Interviewer: The target is a DUF19 domain-containing protein from Panagrolaimomorpha: MQQYLIFLYLYIYLQFYYPIIGLTNTLVDNDTFSTSCSQMSENVISRCMEPILKYSSNVQKSSPKNAKWTLQSGHAFKELCLLYKEFEMCTSLITCQSLSKLGIEASYQYMCGEGYPIFEKYSKCFSEVETENTYLECKNNASNDMEVILEWRQKDQQRYFSELCNIMENYLECCKPNVVKKCGKEAWKLVSKITTDSLKVTMPNCNVKKALFI

The starting minibinder is: MKKGMTMLEQGKELVREAVEKLKRKYRNGEISEKEARELLQDIVGAVHVWAFFLTPKEAAELYKFFQEELRK

Predicted structure:
Amino acid sequence: MQQYLIFLYLYIYLQFYYPIIGLTNTLVDNDTFSTSCSQMSENVISRCMEPILKYSSNVQKSSPKNAKWTLQSGHAFKELCLLYKEFEMCTSLITCQSLSKLGIEASYQYMCGEGYPIFEKYSKCFSEVETENTYLECKNNASNDMEVILEWRQKDQQRYFSELCNIMENYLECCKPNVVKKCGKEAWKLVSKITTDSLKVTMPNCNVKKALFI
Amino acid sequence: MKKGMTMLEQGKELVREAVEKLKRKYRNGEISEKEARELLQDIVGAVHVWAFFLTPKEAAELYKFFQEELRK
């Protein structure tokens, strides 16, 4: 059984935004019309995403022995960043606020720009932290907490969502001392930026600032 | 839920239950379009947290399941 720490964000985000395309098409047509995208613009964004999604899917289908190592290496991420830059050019004329476009940007813009050298520098250290008992205990505690809050799922759905945010914050607070000690503050700042950017899109009401800052 | 369920199975149950409840409330007029959008955003966030504890292959399966539930 392998546990992922930070790199689950990188792979999950590619697959996560596929369902979000339906968000703009299934439920709402005018509530945020001045900031929302037409169906034509969403179709363009979806087409622009295809190269990233195909590459990510192919990497995930790789041999199980080396799939995790390959995905955590700089080689796969370098290729993903080249494809992300093509996505930027492909969508450059789209000015409306698309949740799917914002999500892809939150996943890749920092990591493929200012954050790329930092990721390369610390990627091996992150992999080493993922095998440590203190990290595995943080994962186990979070998993247990997920079970404890299950009773709210049917009784009070809003509280259930709030408790998920608390679990995320507690998990990050648990991981922070070990990552800072083993990899340094610069490595944790990378985690903080990625987490903040992604949560602004997926959980805008979830505030984990206490866990993220040193 | 039971300790014997996998994390992926639990995530799928979360998605099915939350999406069904959202659609029912919206269709019955219990919530506005704005409220439905906000609830869908909450579901997206919950799936994000849940996927955080999955392998990449399991997370991809959960997202596909989520998309399928939305389309029903």
């Amino acid at each position: 059984m392998q546990q992922y720490l930070i790199f689950l964000y990188l792979y999950i985000y590619l697959q996560f935004y596929y369902p979000i395309i339906g968000l703009t098409n299934t439920l709402v047509d005018n509530d945020t019309f001045s900031t929302s995208c037409s169906q034509m613009s969403e179709n363009v964004i979806s087409r622009c995403m295809e190269p990233i999604l195909k590459y990510s899917s192919n990497v995930q289908k790789s041999s199980p022995k080396n799939a995790k190592w390959t995905l955590q290496s700089g080689h796969a991420f370098k290729e993903l960043c080249l494809l992300y830059k093509e996505f930027e050019m492909c969508t450059s004329l789209i000015t409306c606020q698309s949740l799917s476009k914002l999500g892809i940007e939150a996943s890749y813009q920092y990591m493929c720009g200012e954050g790329y050298p930092i990721f390369e520098k610390y990627s091996k250290c992150f992999s080493e932290v993922e095998t440590e008992n203190t990290y595995l205990e943080c994962k186990n505690n979070a998993s247990n907490d997920m079970e404890v809050i299950l009773e709210w799922r049917q009784k009070d759905q809003q509280r259930y969502f709030s408790e998920l945010c608390n679990i995320m914050e507690n998990y990050l607070e648990c991981c922070k001392p070990n990552v800072v000690k083993k990899c340094g503050k610069e490595a944790w700042k990378l985690v903080s930026k990625i987490t903040t950017d992604s949560l602004k899109v997926t959980m805008p009401n979830c505030n984990v600032k206490k866990a993220l800052f040193i | 839920m039971k300790k014997g369920m996998t994390m992926l199975e639990q995530g799928k149950e979360l998605v099915r239950e939350a999406v069904e409840k959202l659609k029912r409330k919206y269709r019955n007029g219990e919530i506005s379009e704005k409220e439905a959008r906000e609830l869908l955003q909450d579901i997206v966030g919950a799936v994000h947290v849940w996927a955080f504890f999955l392998t990449p292959k399991e997370a991809a399966e959960l997202y596909k399941f989520f998309q399928e539930e939305l389309r029903k």

All structures and binding changes here are computed predictions, not measurements.

How does the binder fare with Q41K+D42R?

Designer: Predicted binding is far weaker. In helix 2, the binder's Gln41 hydrogen-bonds to the backbone of target Val201 and Thr202, while its Asp42 rests against target Phe161. Two long, positive side chains may fit poorly here, but the variant has no reliable pose, and neither mutation can be singled out.

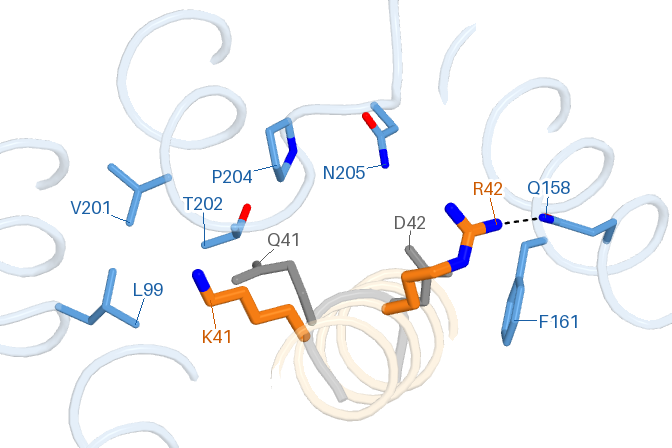
Q41K+D42R, with old side chains gray, new ones orange and target residues, including Phe161, Val201 and Thr202, blue. Here and below, any dashes link polar atoms that lie close in one sampled model; a bond that most other predictions lack is treated as absent in the text.

Interviewer: What about E17L+K34R?

Designer: The pair is computed to be unfavorable. Binder Glu17, in helix 1, forms a salt bridge with target Arg153 and a hydrogen bond to target Gln154. A leucine side chain can do neither. That seems the likelier cause, since binder Lys34 has no lasting contact, though the variant's placement is uncertain.

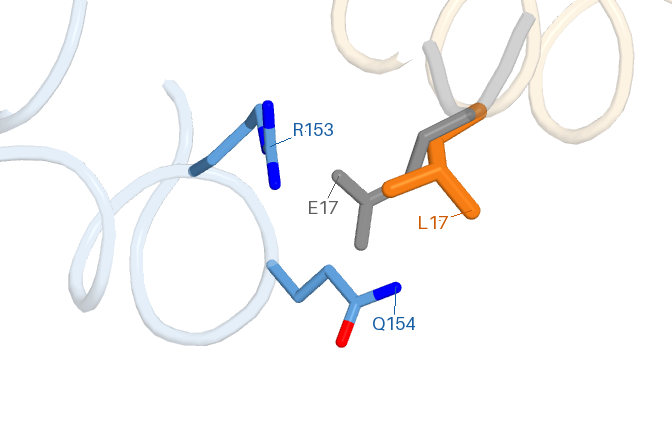
E17L beside target Arg153 and Gln154.

Interviewer: And G45I+A59I?

Designer: It is predicted to diminish binding sharply. Binder Gly45 makes a backbone-to-backbone hydrogen bond with target Thr202, whereas binder Ala59 has no regular partner. Glycine lets backbones approach closely, and isoleucine could hold them apart, although no dependable pose confirms this.

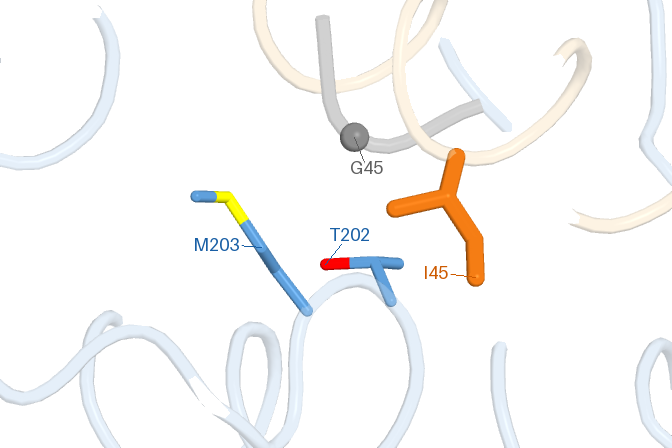
G45I beside target Thr202 and Met203.

Interviewer: What does H48I+Q67R do?

Designer: Predicted binding is weaker. Binder His48 lies against target Phe16 and Thr202, while binder Gln67 makes no consistent contact. The new arrangement is unclear, but branched isoleucine may be a poor substitute for a flat, polar ring.

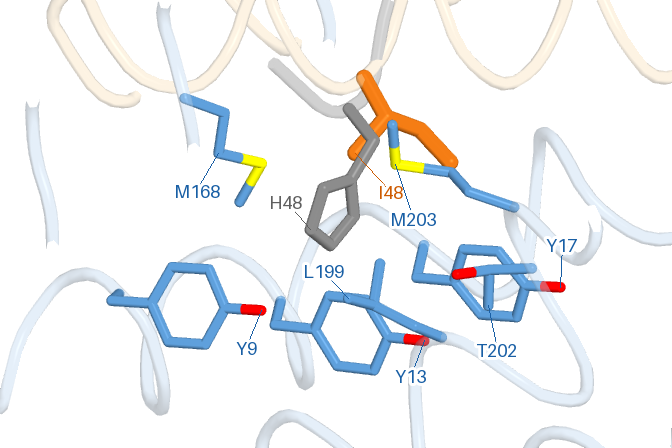
H48I among target Tyr13, Leu199 and Thr202.

Interviewer: How about A46P alone?

Designer: That mutation is computed to be unfavorable. Binder Ala46 touches target Phe161 from within helix 2. Proline lacks the backbone hydrogen that a helix needs, so it may distort this stretch. No convincing bound structure emerges to check that.

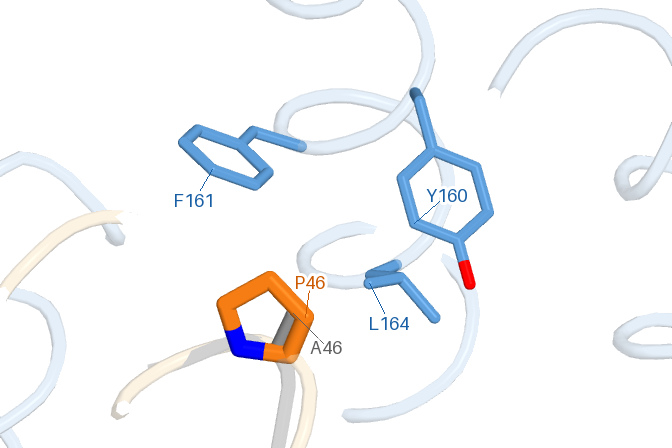
A46P near target Tyr160, Phe161 and Leu164.

Interviewer: What happens with E17D+D42R?

Designer: It is predicted to diminish binding. Aspartate keeps binder Glu17's charge but may be too short to reach target Arg153, while D42R again puts a bulky positive group where the binder meets target Phe161. Either could be responsible, and the pose is unresolved.

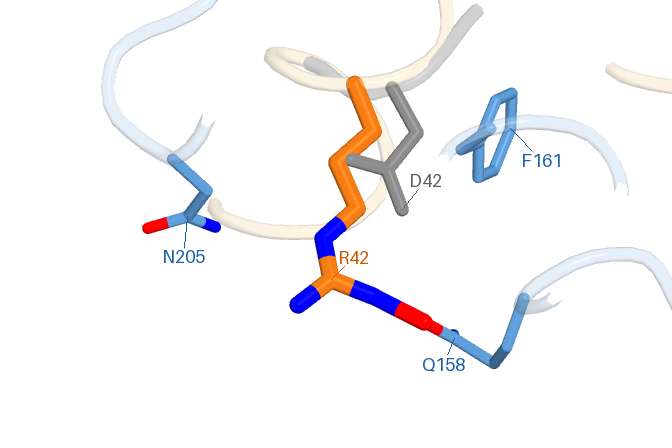
D42R near target Gln158, Phe161 and Asn205.

Interviewer: And E13F+E33K?

Designer: Predicted binding is weaker, so the starting design remains the current lead. Binder Glu13 only grazes target Arg153, and binder Glu33 has no stable partner. With no trustworthy pose for the variant, the contacts don't explain the loss.

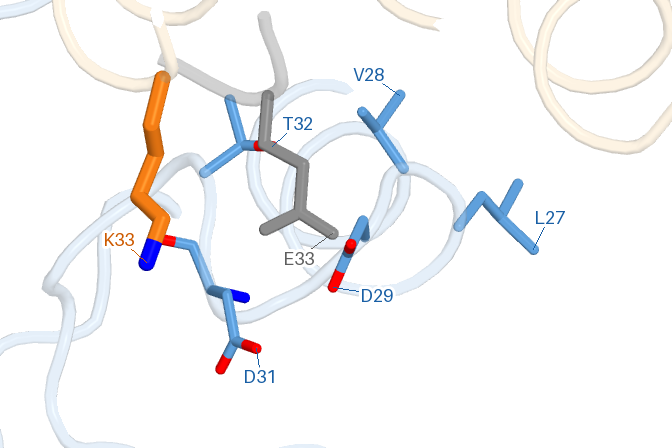
E33K near target Leu27, Asp29 and Asp31.

Interviewer: What comes of M7F+F52T?

Designer: It is predicted to boost binding greatly and becomes the current lead. In binder helix 1, Met7 has no persistent contact, but Phe7 settles against target Met146. In helix 2, Phe52 touches target Met168 and Tyr171; its replacement, Thr52, keeps the Met168 contact and adds a backbone hydrogen bond to target Lys139. Elsewhere, binder Lys21 and His48 gain hydrogen bonds to target Gln157 and Thr202, respectively, though some packing is lost, including binder Leu40 against target Leu27.

The new ring may cover a hydrophobic patch while the smaller threonine lets helix 2 seat better, but this variant cannot separate their effects.

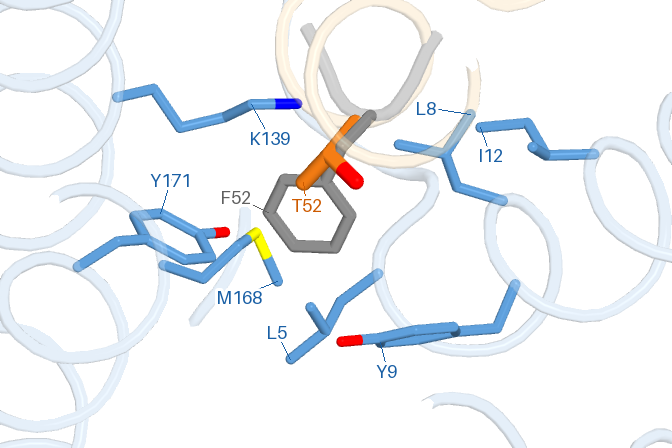
F52T among target Lys139, Met168 and Tyr171.

Interviewer: From that design, what does L40W+H48N do?

Designer: It is computed to be strongly unfavorable. In the current lead, binder Leu40 touches target Leu23, and binder His48 nestles against target Tyr13, Ser198 and Thr202, hydrogen-bonding to the last. Tryptophan may crowd its site, and asparagine may underfill the histidine's, but the variant cannot be placed reliably.

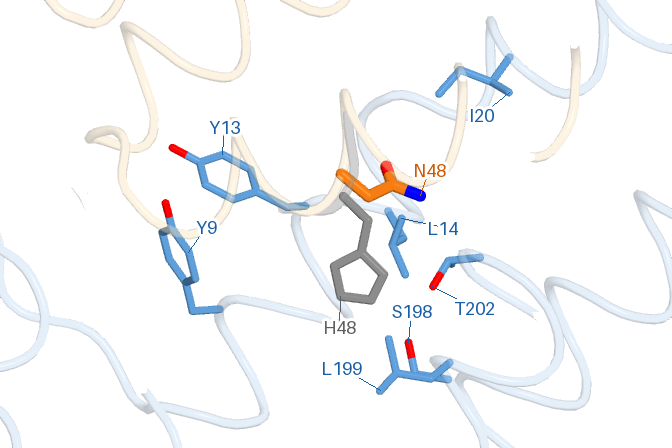
H48N among target Tyr13, Ser198 and Thr202.

Interviewer: How does Q41I+W50E compare?

Designer: Predicted binding is much weaker. Binder Ile41 still touches target Pro204 and adds target Leu99, but loses glutamine's hydrogen bonds to the target backbone. Binder Glu50 keeps tryptophan's contact with target Met146 and its hydrogen bond to target Tyr160, yet brings a charge beside a nonpolar residue. The missing bonds, the charge or both could account for the drop.

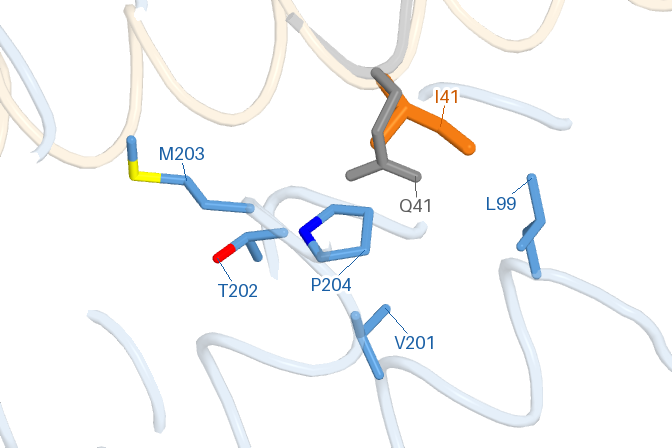
Q41I beside target Leu99, Val201, Thr202 and Pro204.

Interviewer: And T52F+Y63F?

Designer: The pair is computed to be unfavorable. Restored binder Phe52 contacts target Tyr9, Met168 and Tyr171, but the backbone hydrogen bond to target Lys139 disappears. Binder Phe63, in helix 3, retains tyrosine's contacts with target Gln15 and Phe16 and adds Ile12. This suggests that threonine suits position 52 better despite touching less, although Y63F may contribute.

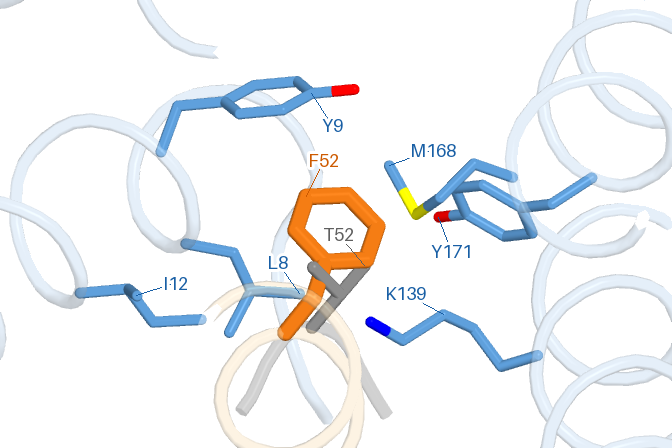
T52F among target Tyr9, Lys139, Met168 and Tyr171.

Interviewer: What about G45I by itself?

Designer: It is predicted to diminish binding severely. Binder Gly45 only brushes target Thr202 and Met203 in the current lead, yet isoleucine there leaves no credible pose. This time the mutation is isolated, and the likely reason is a lack of room: a light contact can still mark a tight spot.

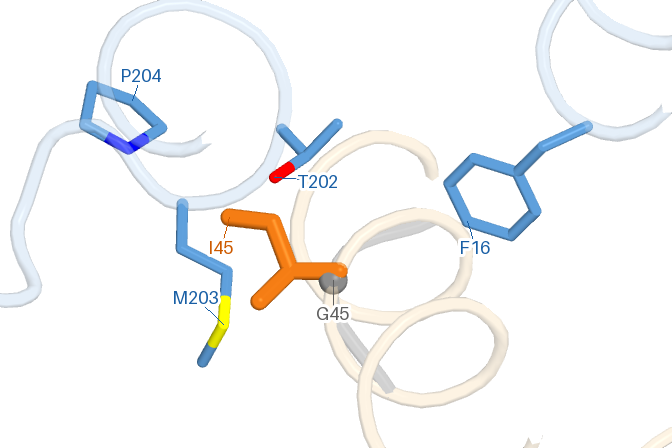
G45I laid onto the earlier design's pose, near target Phe16, Thr202 and Met203.

Interviewer: How does L14V fare?

Designer: Predicted binding is stronger, making this the current lead. In helix 1, binder Leu14 leans on target Arg153 and Tyr160, and valine keeps only Tyr160. Meanwhile, binder Leu39 gains contact with target Phe161, and binder Asp42 hydrogen-bonds to target Gln158. Binder Lys21 trades its hydrogen bond to target Gln157 for packing, and contacts with target Ile12 and Ile20 fall away. The shorter side chain may let the helices settle more comfortably.

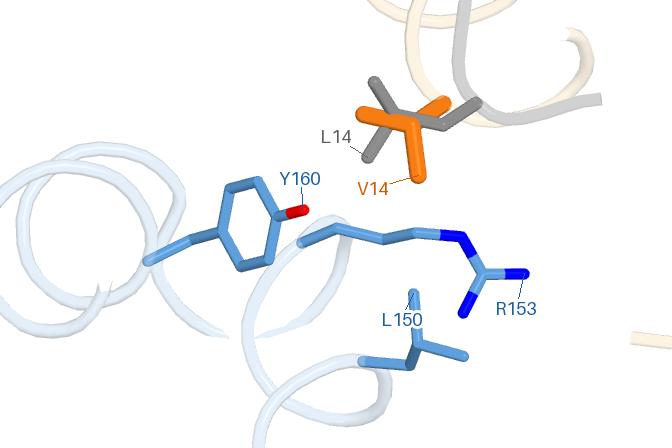
L14V beside target Leu150, Arg153 and Tyr160.

Interviewer: What does W50R do on that background?

Designer: Predicted binding is about the same, so it isn't kept. Binder Trp50 touches target Met146 and Leu150 and hydrogen-bonds to Tyr160, whereas arginine retains only Met146. Its long hydrocarbon stem may replace some packing, and a new hydrogen bond from binder Gln10 to target Glu147 may offset the losses.

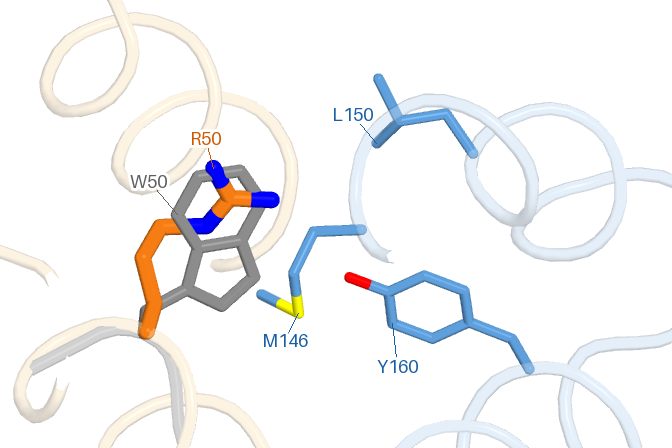
W50R beside target Met146, Leu150 and Tyr160.

Interviewer: And R37M+Y63D?

Designer: It is computed to be roughly neutral, and the current lead stands. Binder Arg37 touches target Phe33 and hydrogen-bonds to its backbone, while methionine meets target Leu23 instead. At binder position 63, tyrosine's contact with target Leu14 gives way to aspartate's with target Gln15. These contacts appear exchangeable, unless opposing effects cancel.

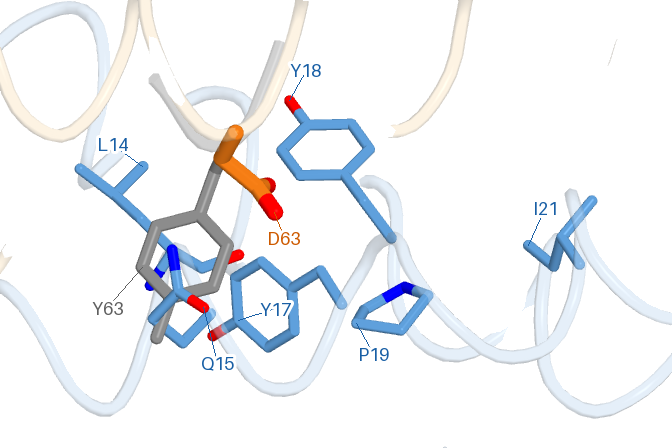
Y63D near target Leu14, Gln15 and Tyr17.

Interviewer: Which design comes out best overall?

Designer: The one carrying M7F+L14V+F52T, with far stronger predicted binding than the start: MKKGMTFLEQGKEVVREAVEKLKRKYRNGEISEKEARELLQDIVGAVHVWATFLTPKEAAELYKFFQEELRK

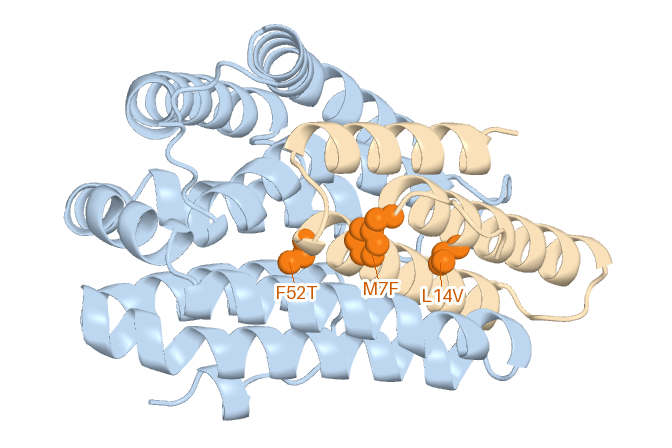
The whole final complex, with the target pale blue, the binder pale orange and the M7F+L14V+F52T side chains as orange spheres.

Interviewer: So what does this target want from a binder?

Designer: The predictions favor a helix 2 lying close to the target's Val201 to Pro204 stretch, with binder Gln41 bonding to its backbone, Gly45 leaving room and His48 supplying a polar ring. Binder Ala46, Val49 and Phe53 cover a hydrophobic surface that includes target Met146, Phe161 and Met168. On binder helix 1, they favor Glu17 reaching target Arg153, a compact Val14, and an aromatic Phe7 in combination with the small Thr52 on helix 2.

Binder position 50 tolerates arginine, and positions 37 and 63 tolerate a joint change. The predictions disfavor bulk at 45 and proline at 46. Less certainly, because the evidence comes from paired mutations, they also disfavor arginine at 42 and replacing the binder's Glu17, Gln41 or His48.